Designing a minibinder against a Neisseria Mor family protein

The target is a Mor transcription activator family protein from Neisseria: MKQGHDMDKRTTISSDEILSAISDKCAEVLKNLGINSAHAHRAAIAVADNISFEFGGQLVYFKQCKKEDIEERNLTIIEEYKSGLMTVGEIARKYGISMQSVYVILRKAKNES

The starting minibinder: SPMYRADLEILSKVSAKMRELERKIRAGTASDEELQTYVFLQLIYPAVGKVVRAMERAMRAANQ

A model of the two together, with the target as the first chain:
């Protein structure tokens, strides 16, 4: 049995491998937050099952973005909103993000002041 | 009888960690690992909420 898919050498992974990776990472994160190990593992399996139910039969693409590009975009969004040049809806359309994401960006800027 | 709180603890701790990471991201002090954790938590957060509610329903059914 072949083990240890090398993500750097192979770009194709099965849905079972993805769900196992999600479950393992979820359990790891929950344990690091102080959740009891048995409870963390049970919850992680249930989370992976929920994701399988939600996305079963669908193709999912994850866009990669650099941290610096996101920070610069967010500063521009804050200035455009605070100057009165654009509404939240207009910003969402211009940058291709949800209105909820725009509200999150604006709320965080308010808490920094 | 009082509901067992372990399932709500999961949601509470995930939410608190996400808020901590958001502060670091805005401050520009988040490590690459912290950014990856935040993105992962964003991905699973809706499923965590559904799992917590499903666990509550199972507990109520078992008590009847």

Every structure and outcome here comes from a computational model and remains unverified by experiment.

1. The predicted consequence of I10F/A47Y is weaker binding. Both substitutions put an aromatic ring on the binder, one in the first helix and one in the second. The model cannot place either the starting design or this variant reliably on the target, so we have no contacts to explain the loss. The starting design remains the current lead.

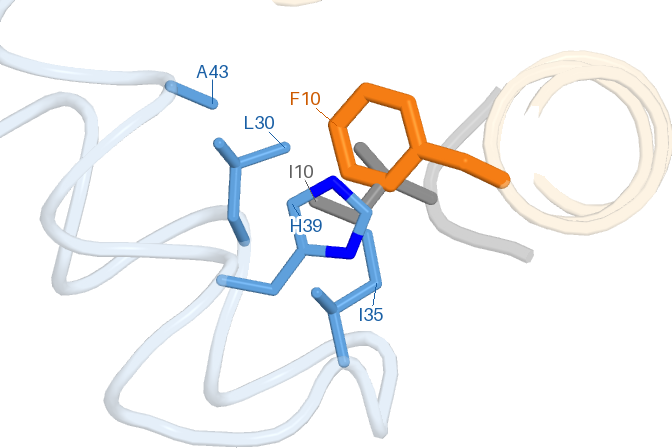
Binder substitution I10F with target L30, I35, H39 and A43, showing the old side chain in gray, the new one in orange and the target's residues in blue. Only one of the repeated predictions is pictured each time, with dashes for its possible hydrogen bonds; some don't hold up in repeat predictions, and the text doesn't count them.

2. It would seem that K13E/A30D leaves predicted affinity lower. The binder trades a positive charge for a negative one in its first helix, and gains another acid in the loop between the helices. With still no dependable pose, we cannot say which matters, and we keep neither.

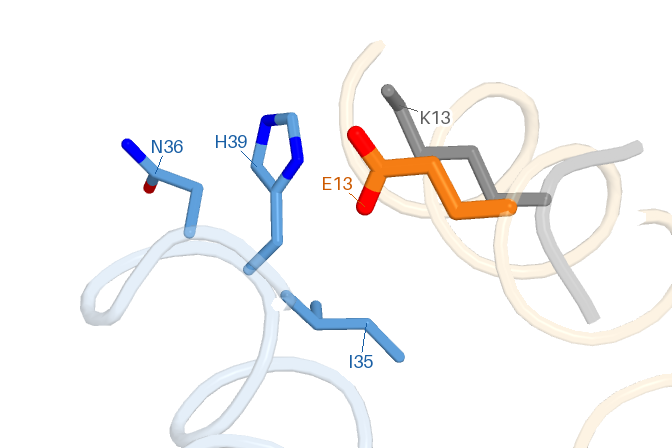
Binder substitution K13E with target I35, N36 and H39.

3. My guess, going by the prediction, is that G49S leaves binding about the same. Serine adds a small polar side chain to the binder's second helix, but the model is no surer of where the binder belongs. The current lead stays.

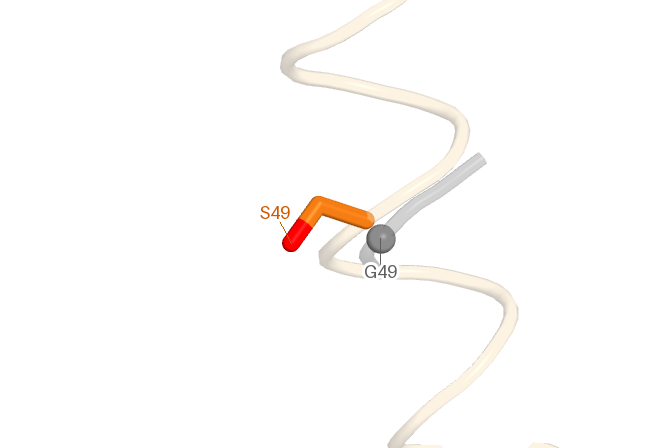
Binder substitution G49S, with no target residue close enough to be drawn.

4. Variant L43I/V48E gives a predicted gain in affinity, and for the first time the binder settles into a credible pose. Both new residues lie in its second helix and make only glancing contact, I43 with target V47 and I51, and E48 with target A43. Such light touches hardly explain the gain, and we cannot divide the credit between them. This becomes the current lead.

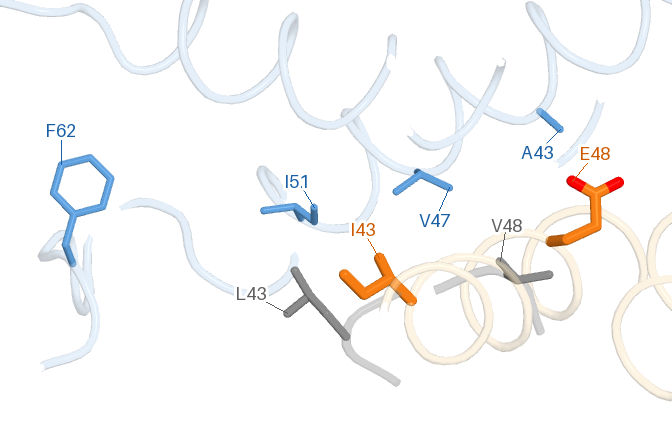
Binder substitutions L43I/V48E with target A43, V47, I51 and F62.

5. Note that I10V/A47N is expected to weaken the complex greatly. In the current lead, binder I10 rests against target I35 and H39, while binder A47 sits against target V47 and N50. Valine shortens the first side chain, and asparagine puts a larger, polar group beside a hydrophobic target residue. Either could spoil the fit. The variant has no reliable pose, and we drop it.

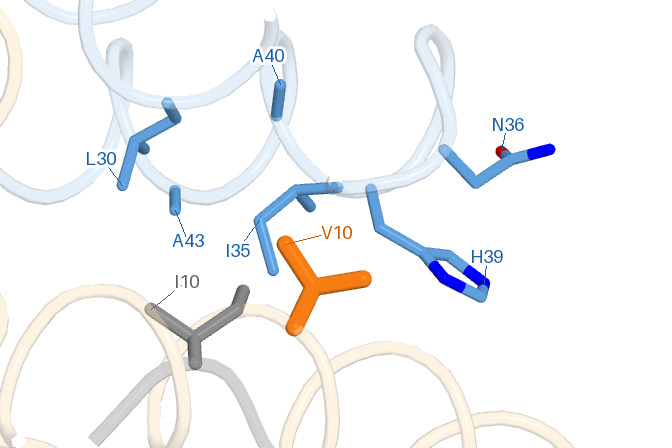
Binder substitution I10V with target L30, I35, H39 and A43 among the surrounding residues.

6. When we evaluate K17W/F40D, predicted binding suffers badly. Binder K17, in the first helix, lies against target L33, and binder F40, in the second, covers target K25, C26 and V29. Aspartate replaces that broad nonpolar ring with a short charged group, which would be costly to bury, while tryptophan may be too bulky at 17. The pose becomes uncertain, and neither substitution survives.

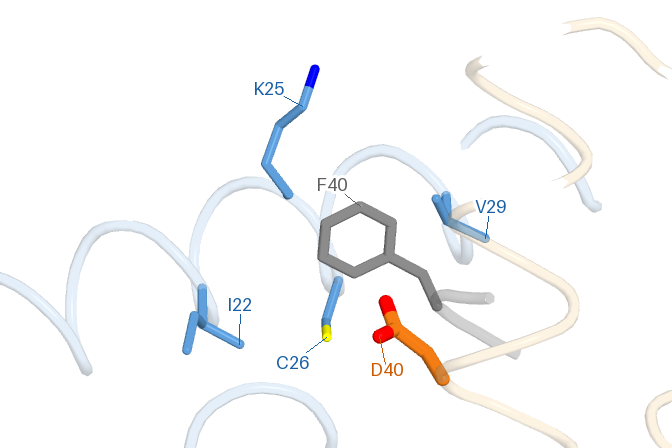
Binder substitution F40D with target I22, K25, C26 and V29.

7. For F40M/L41S, the predicted consequence is much weaker binding. Binder F40 and its neighbor L41 both press on target V29. Methionine stays hydrophobic but lacks the flat ring, and serine gives up most of leucine's nonpolar surface. The model can no longer place the binder with confidence, plausibly because the pair strips too much cover from this patch. We keep the current lead.

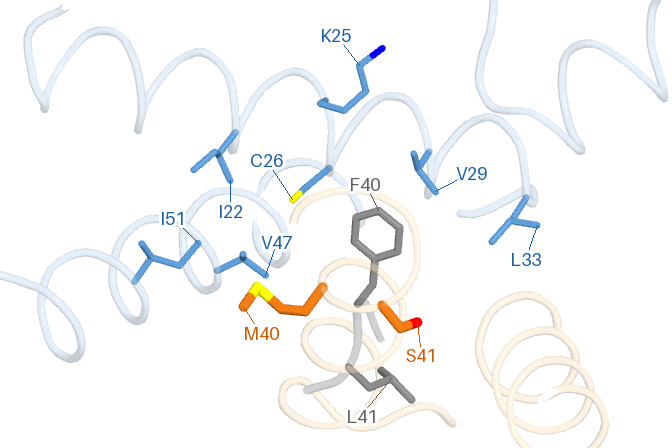
Binder substitutions F40M/L41S with target I22, K25, C26, V29 and L33 among the surrounding residues.

8. It would seem from the model that E34D/F40L lowers affinity. Binder E34, in the second helix, has no consistent contact with the target, so suspicion falls on the ring lost from target K25, C26 and V29. Aspartate is also less comfortable in a helix than glutamate, however, and the variant offers no trustworthy pose to settle the question. We set it aside.

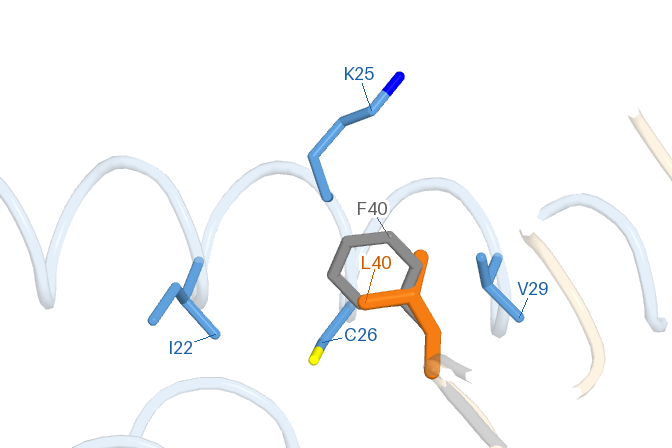
Binder substitution F40L with target I22, K25, C26 and V29.

9. My reading of the prediction is that I25M/F40Y strengthens binding. Binder I25, in the first helix, has no lasting target contact, whereas the longer, more flexible methionine reaches target Q100. Tyrosine keeps an aromatic ring against target K25 and V29, although the contact with target C26 drops out. The added reach may be what helps, but the two substitutions arrive together. Both go into the current lead.

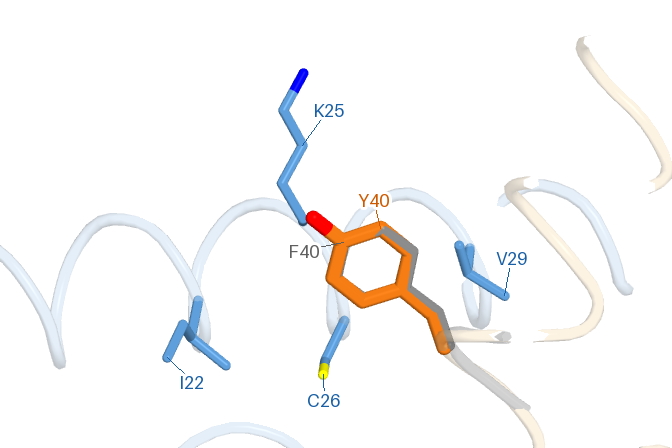
Binder substitution F40Y with target I22, K25, C26 and V29.

10. Variant K17L/Q42F brings a large predicted loss of affinity. Leucine might look a natural partner for target L33, but it lacks the length and charged tip of binder K17. In the second helix, binder Q42 makes no regular target contact, so phenylalanine there may simply expose a greasy ring. With no reliable pose left, these remain conjectures, and the current lead stands.

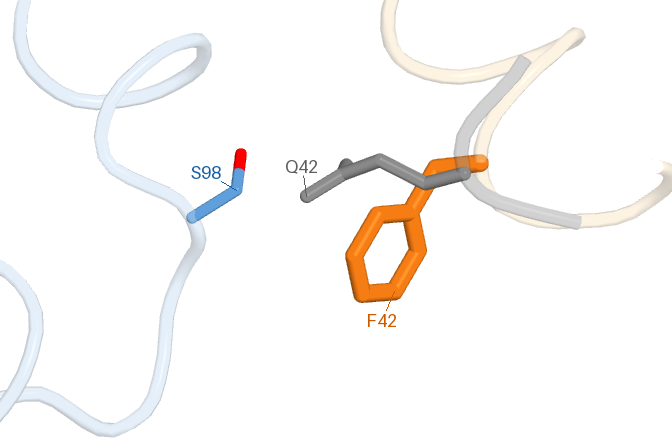
Binder substitution Q42F with target S98.

11. Note that A47P/K50Y is expected to leave the complex far weaker. Binder K50 packs against target N50, hydrogen bonds to it, and forms a salt bridge with target E54. Tyrosine cannot supply that positive charge. Proline, meanwhile, is likely to distort the helix just where binder A47 meets target V47 and N50. The model loses its hold on the pose, and we discard both.

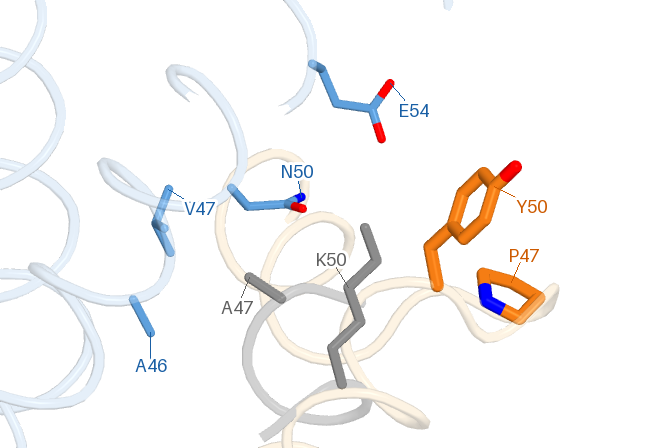
Binder substitutions A47P/K50Y with target A46, V47, N50 and E54.

12. Evaluating I10V/A47T, we find that it severely hurts predicted binding. This time a pose survives, so we can inspect it. Binder V10 keeps target I35 but loses H39, and binder T47 touches target A46 and V47 in place of V47 and N50. Elsewhere, binder E9, I44 and K50 lose their packing against target I35, V29 and N50, respectively, while binder K13 gains a hydrogen bond to the backbone of target G34. This suggests that small changes of shape can shift both helices. Since I10V also appears in step 5, we cannot separate its cost from that of enlarging A47. We keep neither substitution.

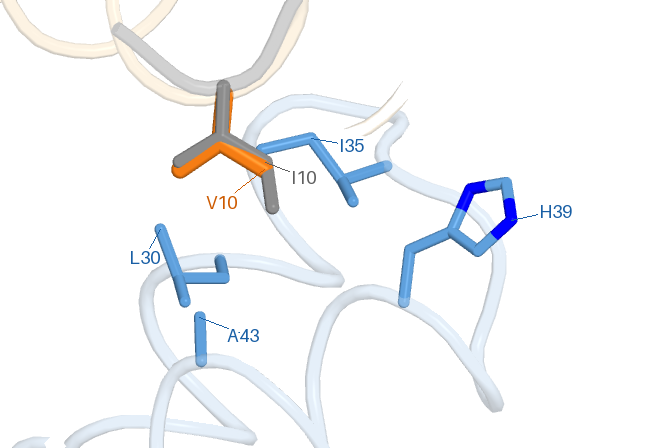
Binder substitution I10V with target L30, I35, H39 and A43.

13. The consequence of K17Q, as modelled, is weaker binding. Glutamine still lies against target L33, as the lysine does, and binder Y40 even picks up a contact with target C26. The contacts therefore do not explain the loss. Lysine's longer hydrocarbon stem or its positive charge may matter, which would also fit the tryptophan and leucine variants. K17 stays.

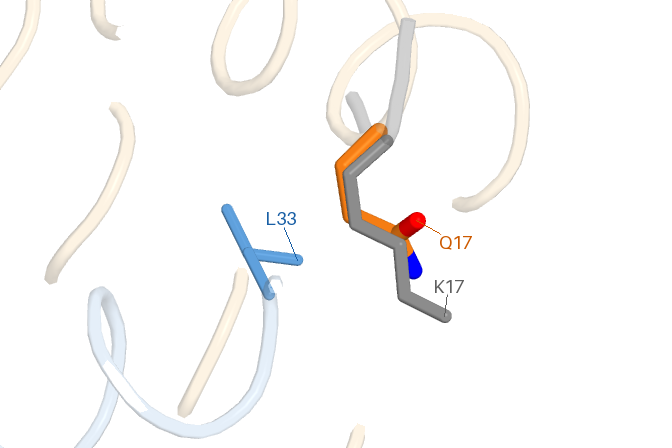
Binder substitution K17Q with target L33.

14. It would seem that K13E, now on its own, leaves predicted affinity far lower. In the current lead, binder K13 leans on I35 in a target loop. Glutamate offers less nonpolar stem and reverses the charge, which might be unwelcome near the loop's backbone carbonyls. No dependable pose remains. The result agrees with step 2, and we retain the lysine.

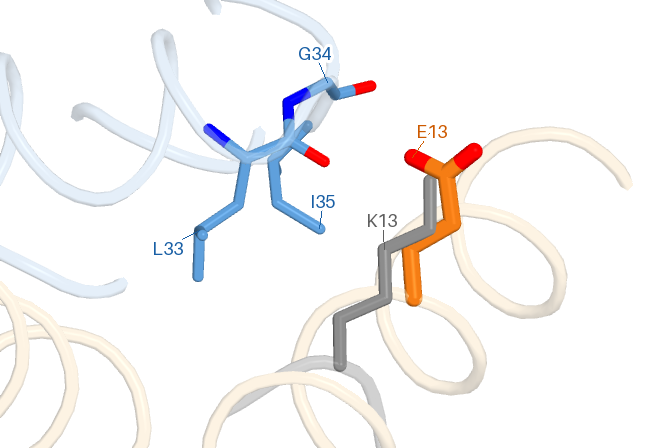
Binder substitution K13E with target L33, G34 and I35.

15. My guess from the model is that M25V weakens binding sharply. Binder M25 lies against target Q100, and without it the pose becomes uncertain. Valine is short and branched close to the backbone, much like the original isoleucine, which makes no steady contact either. Reach probably matters here, beyond hydrophobicity alone. The methionine stays.

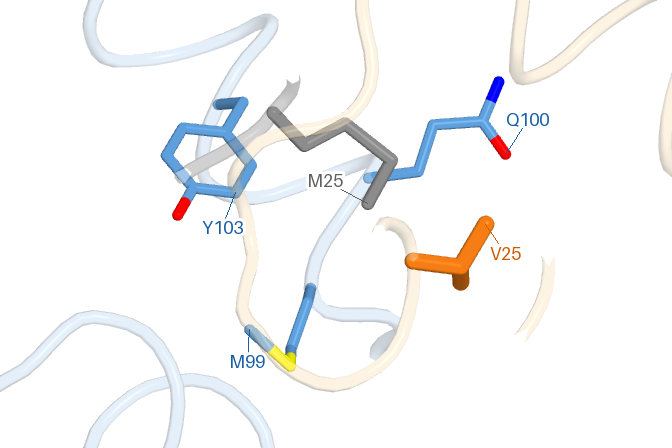
Binder substitution M25V with target M99, Q100 and Y103.

16. Variant P46K yields a predicted affinity gain. Binder P46 has no persistent target contact, but lysine forms a salt bridge with target E54, the acid that binder K50 also engages from a helical turn away. Removing a proline may steady the second helix as well, so the benefit could come from charge, backbone or both. Although binder Y40 loses its contact with target V29, this becomes the current lead.

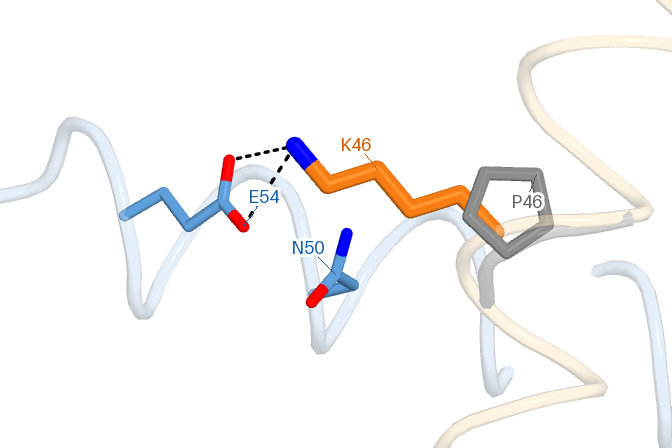
Binder substitution P46K with target N50 and E54.

17. Note that I43L/E48V is expected to strengthen the complex. Binder I43 packs against target V47, whereas leucine only grazes target I22 and V47. At binder position 48, both side chains meet target A43, and valine's nonpolar surface plausibly suits that methyl group better than an acid does. This pair exactly undoes step 4, so a substitution's value evidently depends on the rest of the binder, which has since acquired M25, Y40 and K46. We carry both reversions into the current lead.

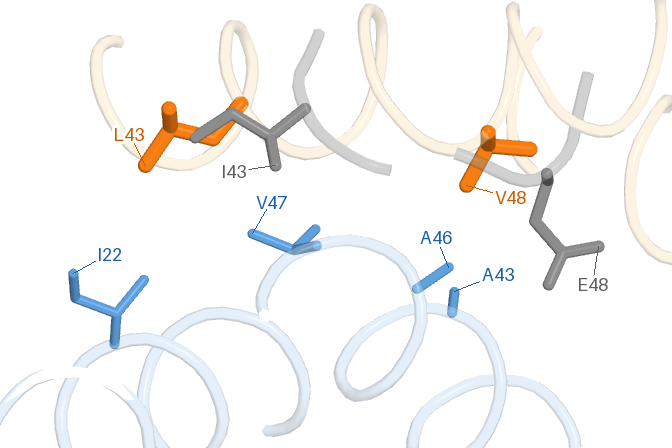
Binder substitutions I43L/E48V with target I22, A43, A46 and V47.

18. On evaluation, A6S/V14L hurts predicted binding. In the binder's first helix, serine keeps A6's contact with target H39 and adds a hydrogen bond to it, while leucine, like V14, only brushes target L30 and L33. Binder K13 gains packing on target I35, but binder E9 loses it, and binder Y40 loses target I22. The new hydrogen bond apparently cannot pay for the rearrangement, and we keep the current lead.

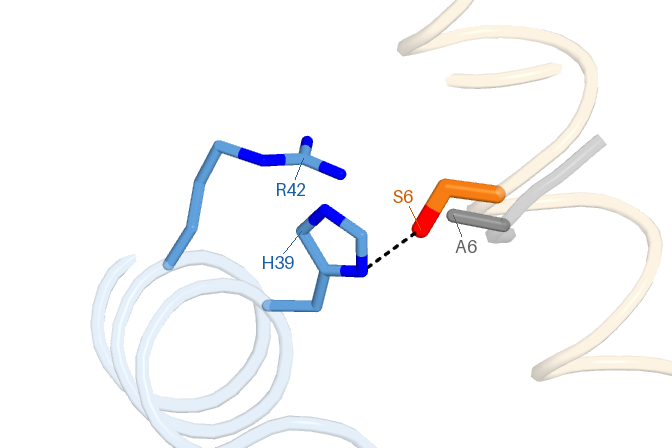
Binder substitution A6S with target H39 and R42.

19. The predicted consequence of E9D/Q42K is essentially unchanged binding. Binder E9 rests against target I35, which the shorter aspartate only skims. At binder position 42, neither glutamine nor lysine holds a target contact. These positions seem to tolerate modest polar changes, but with nothing gained we adopt neither.

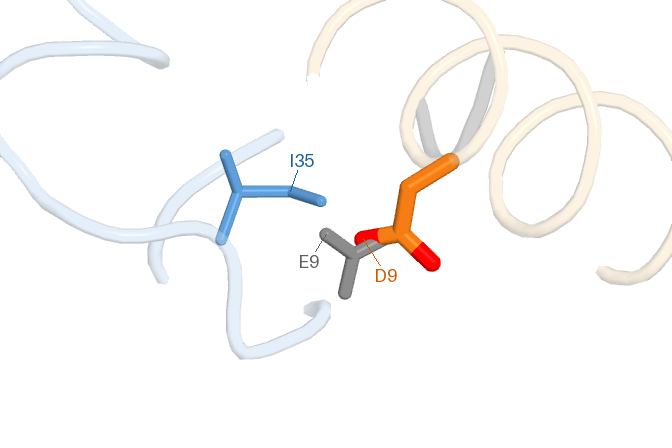
Binder substitution E9D with target I35.

The best design overall is the one from step 17: SPMYRADLEILSKVSAKMRELERKMRAGTASDEELQTYVYLQLIYKAVGKVVRAMERAMRAANQ

It differs from the start only by I25M/F40Y/P46K, yet it is predicted to bind far better, and the model is confident of its interface.

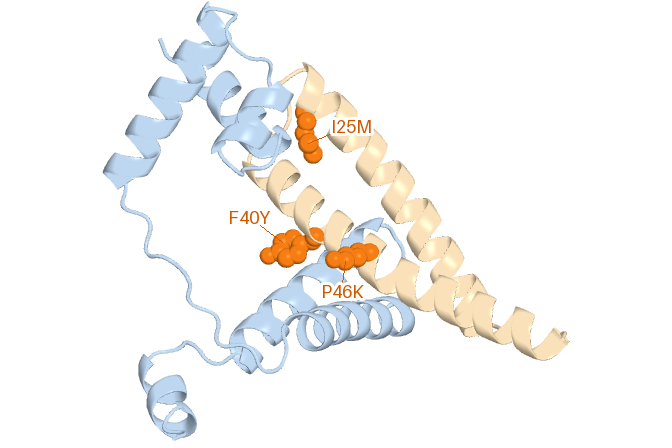
The whole final complex, with the target in pale blue, the binder in pale orange and the side chains that differ from the start as orange spheres.

So what does this target want? The predictions favor a largely nonpolar face on the binder's second helix. An aromatic residue suits binder position 40, where tyrosine covers target I22, K25 and C26. Binder T37 and L41 meet target V29, and binder I44 spans target C26, V29, L30 and V47. Further along, a small alanine at 47 fits against target V47 and N50, and valine at 48 meets target A43. Beside this patch, the predictions favor lysines at binder positions 46 and 50, both paired with target E54, with K50 also hydrogen bonding to target N50.

On the first helix, they favor a long, flexible side chain at 25, where methionine reaches target Q100 and Y103, near the contacts of binder L35 with target Q100 and V104. They also favor lysine at 17, against target L33, and at 13, although K13 holds no steady contact in the final pose. Binder E9 and I10 cover target I35, binder A6 meets target H39, and binder M3 and D7 engage target R42 by packing and a salt bridge, respectively.

The clearest things to avoid, each tested alone, are glutamate at binder position 13, glutamine at 17, valine at 25 and proline at 46. Paired substitutions also argue, less directly, against shortening I10, removing the ring at 40, making L41 small and polar, enlarging A47 or giving up the charge of K50.